The target is a carrier domain-containing protein from Novosphingobium.

Target sequence: MDNAVSSPDLALREVLDAVLALGTARLAALGTDSPLFGAIPELDSMAIATLFGAIEERFDLFLDDDAISAETLETYGTLLDFVRAQCGC

Starting antibody Fv, with VH and VL each numbered sequentially: VH: QITLKESGPTLVKPTQTLTLTCTFSGFSLFRSGIGLSWIRQPPGKALEWLASIIFYNFSYNNPSLKSRLTVTKDTSKNQVVLTMTNMDPVDTATYYCARTELNGELRGAIEIWGQGTLVTVSS VL: DIQMTQSPSSLSTSVGDRVTITCRASQDISDYLAWYQQKPGKAPKLLIYAASSLQSGVASRFSGSGSGTDFTFTISSLQPEDVATYFCQQSFGLFPTFGQGTKLEIK

Here is the predicted structure of the unmutated complex.
Amino acid sequence: MDNAVSSPDLALREVLDAVLALGTARLAALGTDSPLFGAIPELDSMAIATLFGAIEERFDLFLDDDAISAETLETYGTLLDFVRAQCGC
Amino acid sequence: QITLKESGPTLVKPTQTLTLTCTFSGFSLFRSGIGLSWIRQPPGKALEWLASIIFYNFSYNNPSLKSRLTVTKDTSKNQVVLTMTNMDPVDTATYYCARTELNGELRGAIEIWGQGTLVTVSS
Amino acid sequence: DIQMTQSPSSLSTSVGDRVTITCRASQDISDYLAWYQQKPGKAPKLLIYAASSLQSGVASRFSGSGSGTDFTFTISSLQPEDVATYFCQQSFGLFPTFGQGTKLEIK
Repeated sequence: MDNAVSSPDLALREVLDAVLALGTARLAALGTDSPLFGAIPELDSMAIATLFGAIEERFDLFLDDDAISAETLETYGTLLDFVRAQCGC
Repeated sequence: QITLKESGPTLVKPTQTLTLTCTFSGFSLFRSGIGLSWIRQPPGKALEWLASIIFYNFSYNNPSLKSRLTVTKDTSKNQVVLTMTNMDPVDTATYYCARTELNGELRGAIEIWGQGTLVTVSS
Repeated sequence: DIQMTQSPSSLSTSVGDRVTITCRASQDISDYLAWYQQKPGKAPKLLIYAASSLQSGVASRFSGSGSGTDFTFTISSLQPEDVATYFCQQSFGLFPTFGQGTKLEIK
């Protein structure tokens, strides 16, 4: 087993913390089923725009307008799955 | 010159689906910091936010109406479409589309509104 | 969601009078508060954003103040053209909500 899966997970957590400033305890508590959209007060409309921009920069992506939907932000797991699918990592 | 104009039926029957189109000009929703919202106002009552669509085709709905609302966009036509299912007489309202700038300076205040369209739900 | 309680619901006063309208948020919304004017049959017009910032092209007799949960809108000297409904809007987080409005009339 290598760290390829944990690398996108760690990188995404770093992006989330940079955008939302959740702190160590809240960030570490995010699991696959942890809800995001509507469940984290810091994740407002501005933060969503900043988050996907930061994801593009961190993972070297250029996301199509159609690539993202509200389902992308349903849980931490759905966001991580999206990132893995986009970067093939 | 930025403009927003709502179009669609002015009368629908109970249980029917309402489809409203917002046609805009003078700006782009493609990879911009611009959001577009649907907001309604029943006669003599408070405004109620319904849904917004922002970058990356991301849309989200008022939780109290979530299952009834769909918002889509067509950037090639400069249009955003609201679909609202199972209309009821209490849904009679003026429906507005509105533009939100997400730059932080306005704190999400809504500078630019369409003129609105009254939709009456009656048998 | 964040409830906005606005008072009074209506107000009748004289040209030249000072008008004060208040909004209270059910939780701390910092300065994410806007004030709108709406005349019959028209879309709302933004007057004040960020609790106290005057929108471009809006008369200086309009002002706003407050932060956190308690906000005040003031017309320093009421003019005949100010007859309208006024309401606040919070935009803290994803789900904006609006006050129920204050109908302002001239005696």

All structures and binding effects described here are computed, and none has been measured.

## Trial 1: VH position 55

The VH F55V swap ranks far better than the starting design and becomes the running best. In CDR-H2, VH Phe55 rests against target Ala49, and valine keeps that contact with a much smaller side chain. Elsewhere, VH Phe58 loses target Ser69 and Ala70, and VL Leu94 loses target Ser45. Since no contact is added, a plausible reading is that the ring is too bulky for a spot so close to the target helix.

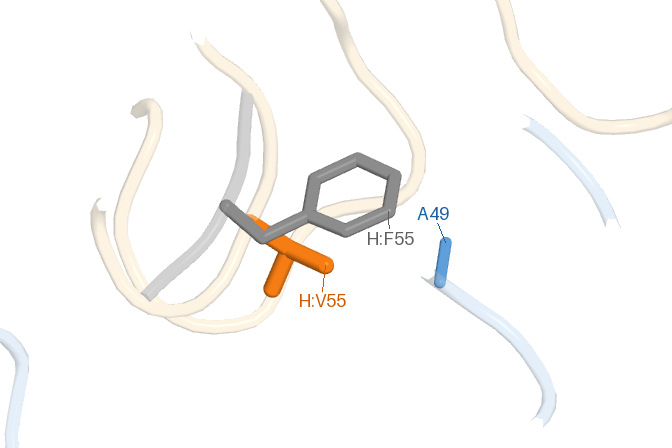
VH F55V beside target Ala49, with the old side chain in gray, the new one in orange and the target in blue. Dashes in these pictures mark polar contacts in a single prediction; a bond that most other predictions lack is treated as absent in the text.

## Trial 2: VH 31 and VL 93

With VH R31K + VL G93E, predicted affinity is far lower than for the running best. VH Arg31 in CDR-H1 forms a salt bridge with target Glu56, lies against target Phe62 and hydrogen-bonds to the backbone of target Leu63. VL Gly93 in CDR-L3 only grazes target Asp44. The variant has no reliable pose, so its contacts are unknown. Lysine may not reproduce arginine's hydrogen bonding, and glutamate may be repelled by Asp44, but the two effects cannot be separated.

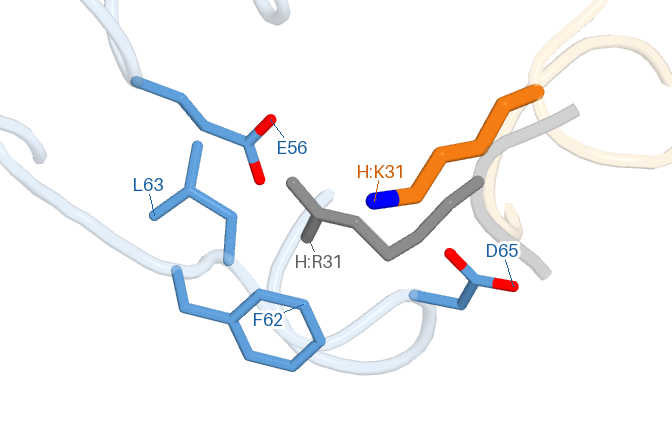
VH R31K with target Glu56, Phe62, Leu63 and Asp65.

## Trial 3: VH 103 and VL 94

VH N103W + VL L94Y is computed to be strongly unfavorable. In CDR-H3, VH Asn103 hardly reaches target Met46, whereas tryptophan covers target Met46, Ala49 and Thr50. In CDR-L3, tyrosine meets target Phe37 and Asp44 just as leucine does. The contacts do not explain the loss, though one of the larger rings may be hard to accommodate.

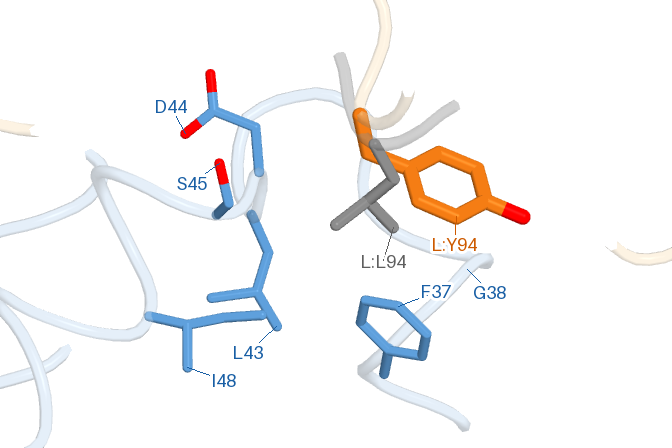
VL L94Y among target Phe37, Asp44, Ser45 and their neighbors.

## Trial 4: VH position 60

VH Y60F leaves predicted affinity about the same, and the running best keeps its tyrosine. This CDR-H2 residue touches target Phe37 and Ser45, while phenylalanine retains only Phe37. The hydroxyl and the serine contact therefore seem to contribute little.

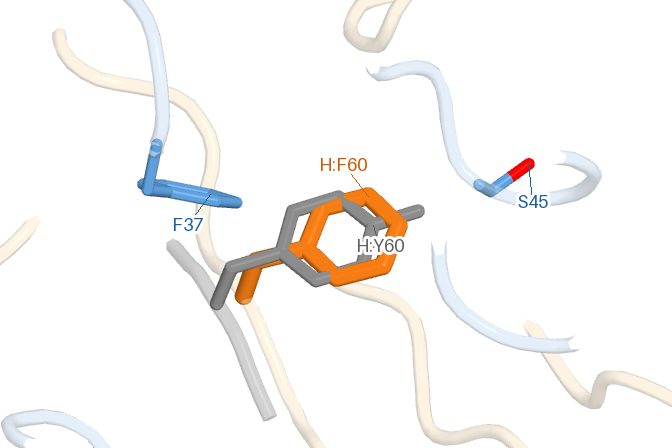
VH Y60F next to target Phe37 and Ser45.

## Trial 5: VH 56 and 58

The modelled interaction gets much weaker with VH Y56I + F58E. In the running best, VH Tyr56 lies against target Phe52, Glu56, Leu63 and Ile68 and hydrogen-bonds to that glutamate. VH Phe58 sits among target Phe37, Ile48, Ile68 and Leu73. Without these two CDR-H2 rings, the prediction does not settle on a binding position. Putting a charge into so hydrophobic a patch is a likely cost, although the loss of the tyrosine may also matter.

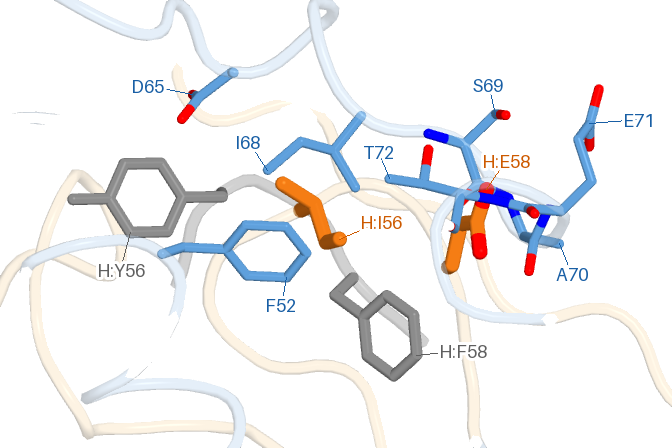
VH Y56I + F58E laid onto the earlier design's pose, near target Phe52, Asp65, Ile68 and Ala70.

## Trial 6: VH 58 and 102

VH F58L + L102Q ranks far worse than the running best. The first swap shrinks the side chain in the target's hydrophobic patch, and the second puts a polar amide where VH Leu102 of CDR-H3 leans on target Met46. No dependable pose emerges. Leucine may fill the patch less well than a flat ring, or glutamine may be a poor partner for methionine.

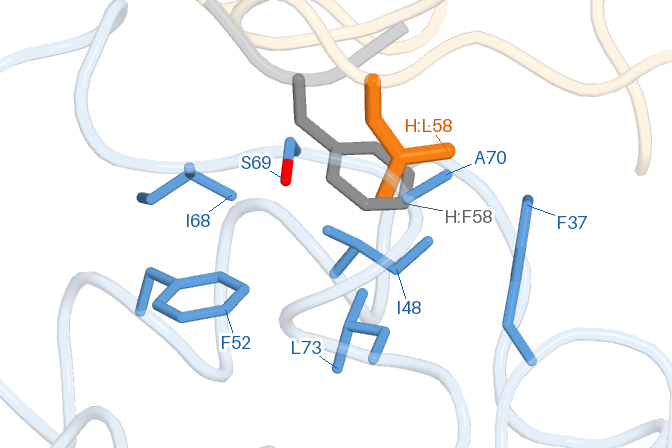
VH F58L facing target Phe37, Ile48, Phe52, Ile68 and Leu73.

## Trial 7: VH 29 and 36

Predicted affinity is lower with VH L29S + L36V. Neither CDR-H1 position makes a lasting contact with the target before or after, and the loss comes even though VH Leu102 and VL Leu94 both gain contact with target Ser45. The replaced leucines may support the loop from within the antibody, where smaller side chains would leave gaps.

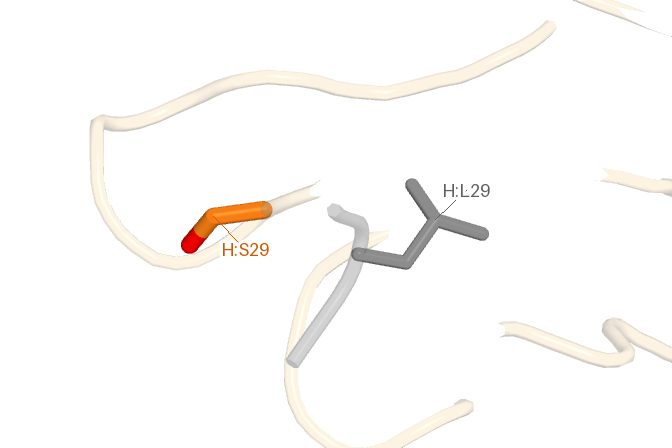
VH L29S, with no target residue near enough to be drawn.

## Trial 8: VH 58 and 102 again

The pair VH F58S + L102E is computed to be highly unfavorable, and the variant cannot be placed on the target with any certainty. Serine removes the ring from the patch around target Ile48 and Ile68, while glutamate puts a charge where leucine meets target Met46. Together with trial 6, this suggests that at least one of the two positions needs its nonpolar bulk.

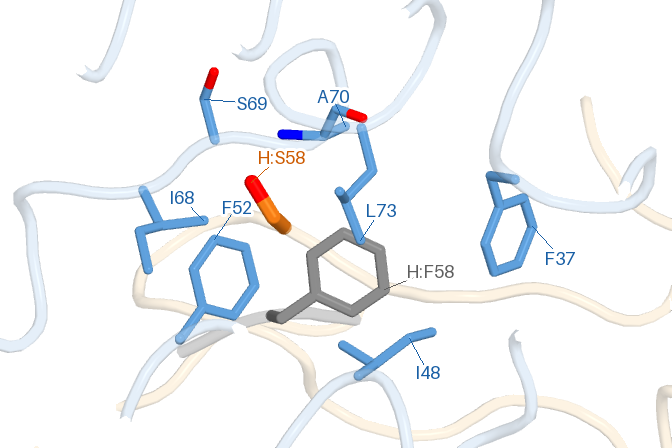
VH F58S laid onto the earlier design's pose, with target Phe37, Ile48, Phe52, Ile68 and Leu73.

## Trial 9: VH 33 and 104

VH G33F + G104E ranks better, and both swaps join the running best. VH Gly33 in CDR-H1 has no stable contact, but phenylalanine there spreads over target Met46, Ala49 and Thr50. In CDR-H3, glutamate lies against target Met46, which glycine only brushes, and VH Leu102 also picks up target Ser45. Covering more of this helix probably accounts for the gain, though neither swap can take the credit alone.

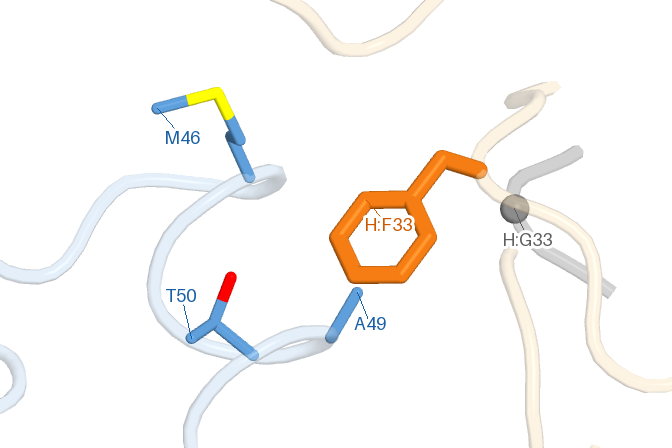
VH G33F alongside target Met46, Ala49 and Thr50.

## Trial 10: VH 103 and VL 93

VH N103M + VL G93N makes the modelled interaction much weaker. Methionine skims target Met46 much as VH Asn103 does, and VL Asn93 loses glycine's faint contacts with target Pro41 and Asp44. Such small changes do not account for so large a drop. Both variants that replace VL Gly93 fare badly, so CDR-L3 may need glycine's backbone freedom, but each also carries a second swap.

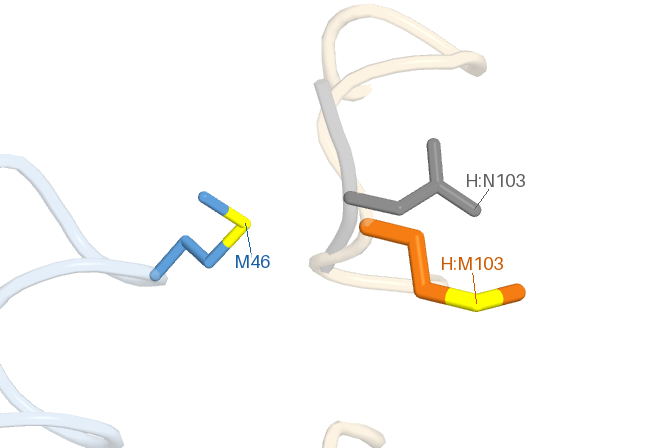
VH N103M near target Met46.

## Trial 11: VH position 54

On its own, VH I54Y gives a far lower predicted affinity. VH Ile54 in CDR-H2 nestles against target Ile48, and with tyrosine there the complex has no trustworthy pose. The likely reason is that a space suited to a compact aliphatic side chain cannot take a long, rigid ring with a polar tip.

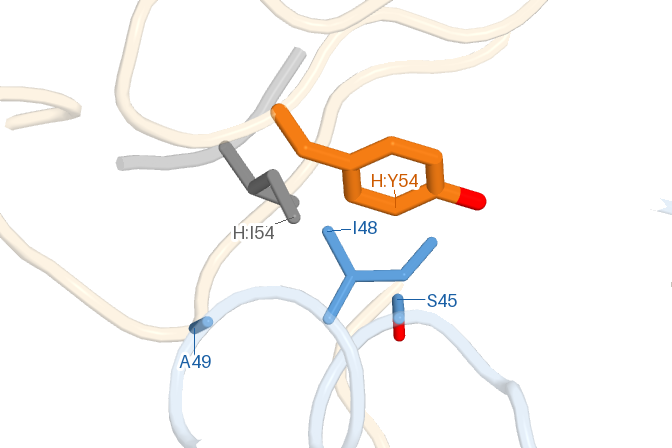
VH I54Y with target Ser45, Ile48 and Ala49.

## Trial 12: VH position 60 again

VH Y60A ranks far worse than the running best. Tyrosine presses against target Phe37, which alanine can scarcely reach, and a new contact between VH Ile54 and target Ser45 does not compensate. Since phenylalanine is tolerated in trial 4, the ring appears to be the part that matters.

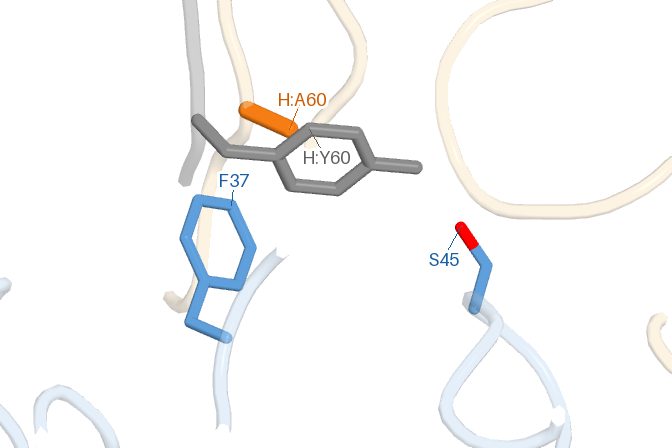
VH Y60A beside target Phe37 and Ser45.

## Trial 13: VH 54 and VL 94

VH I54L + VL L94I is computed to be unfavorable. VH Leu54 keeps target Ile48 and adds target Ser45, while VL Ile94 meets target Phe37, Asp44 and Ser45 as leucine does. The contacts offer no reason for the decline. Both swaps preserve size and hydrophobicity, so the position of the side chain's branch may matter at one site or both.

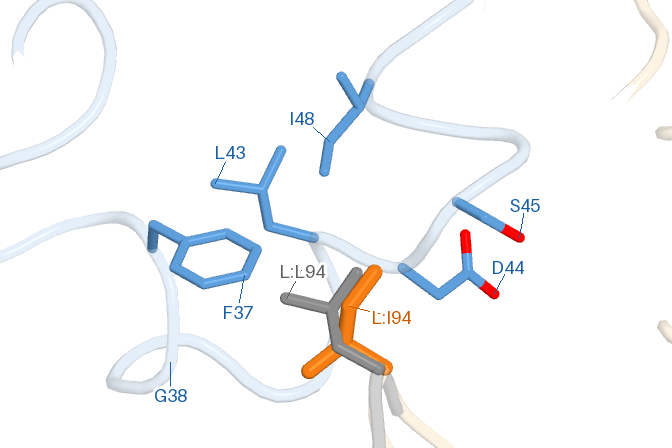
VL L94I among target Phe37, Asp44, Ser45 and nearby residues.

## Trial 14: VH 31 and 56

VH R31K + Y56K ranks about level with the running best and is not carried forward. VH Lys31 gives up arginine's contacts with target Glu56, Phe62 and Leu63. VH Lys56, however, now makes the salt bridge to target Glu56 and the hydrogen bond to the target Leu63 backbone. It still touches target Phe52 and Leu63, loses Ile68 and adds a backbone hydrogen bond with target Asp66. VH Asn57 also engages that aspartate, and VH Val55 reaches target Phe52. One positive residue seems to take over the job of another, which could explain why R31K is tolerated in this pairing.

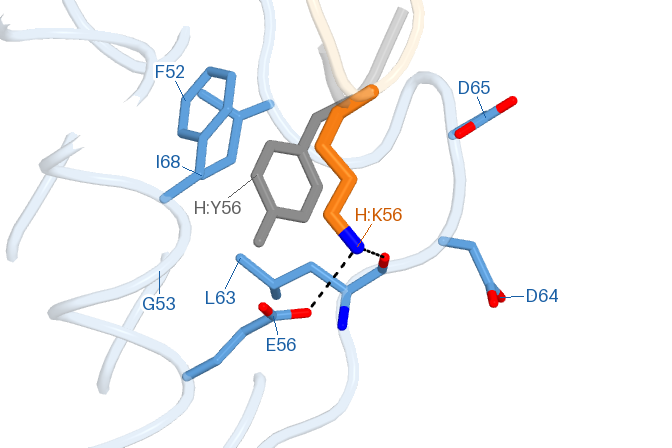
VH Y56K surrounded by target residues including Phe52, Glu56, Leu63 and Ile68.

## Trial 15: VH 55 and 103

Predicted affinity is higher with VH V55A + N103Q, which becomes the running best. Alanine keeps valine's contact with target Ala49, and glutamine stays at the fringe of target Met46, as asparagine does. Around them, VH Phe30 gains target Asp65, VH Ile54 gains target Ser45 and VH Tyr56 gains target Gly53. Packing is lost between VH Asn57 and target Asp65, and between VH Glu104 and target Met46. A smaller residue at VH 55 may let CDR-H2 settle closer, in line with trial 1, but the glutamine could also contribute.

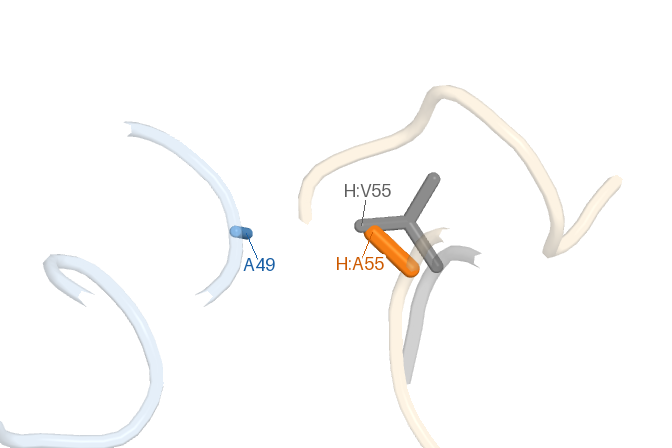
VH V55A next to target Ala49.

## The overall best design

The design from trial 15 is the best overall and ranks far better than the start. It differs from the start by VH G33F + F55A + N103Q + G104E, and its interface is predicted with confidence.

Final sequence: VH: QITLKESGPTLVKPTQTLTLTCTFSGFSLFRSFIGLSWIRQPPGKALEWLASIIAYNFSYNNPSLKSRLTVTKDTSKNQVVLTMTNMDPVDTATYYCARTELQEELRGAIEIWGQGTLVTVSS VL: DIQMTQSPSSLSTSVGDRVTITCRASQDISDYLAWYQQKPGKAPKLLIYAASSLQSGVASRFSGSGSGTDFTFTISSLQPEDVATYFCQQSFGLFPTFGQGTKLEIK

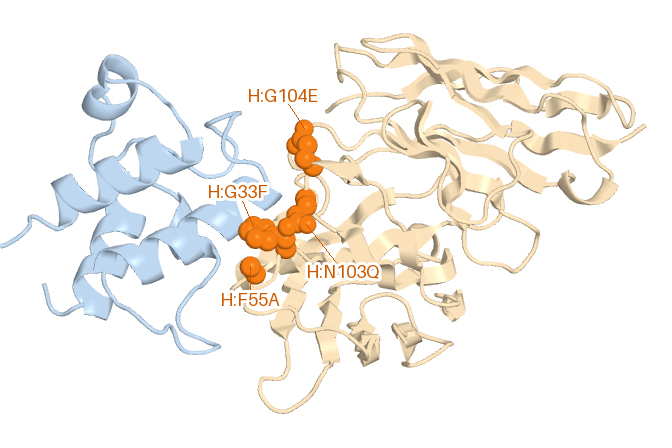
The whole final complex, with the target in pale blue, the binder in pale orange and the side chains that differ from the start as orange spheres.

## What the predictions favor

CDR-H2 carries much of the modelled interface. The predictions favor keeping VH Phe58 in the patch formed by target Phe37, Ile48, Phe52, Ile68 and Leu73, although it is only ever replaced alongside another residue. They also favor an aromatic ring at VH 60 against target Phe37, isoleucine at VH 54 against target Ile48, and a small side chain such as alanine or valine at VH 55, opposite target Ala49.

Target Glu56 and the Leu63 backbone appear to want a positively charged hydrogen-bond donor, supplied by VH Arg31 beside VH Tyr56, or about equally well by lysine at VH 56. Around target Met46, the best design offers nonpolar cover from VH Phe33 and Leu102, while VL Leu94 lies against target Phe37, Asp44 and Ser45.

Single swaps argue against a bulky ring at VH 54 or 55 and against alanine at VH 60. Paired swaps suggest, less directly, avoiding polar residues at VH 58 and 102, large hydrophobic ones at VH 103, smaller ones at VH 29 and 36, and replacement of VL Gly93 or Leu94. Fit seems to matter more than added contact, since several variants touch more of the target and still rank worse.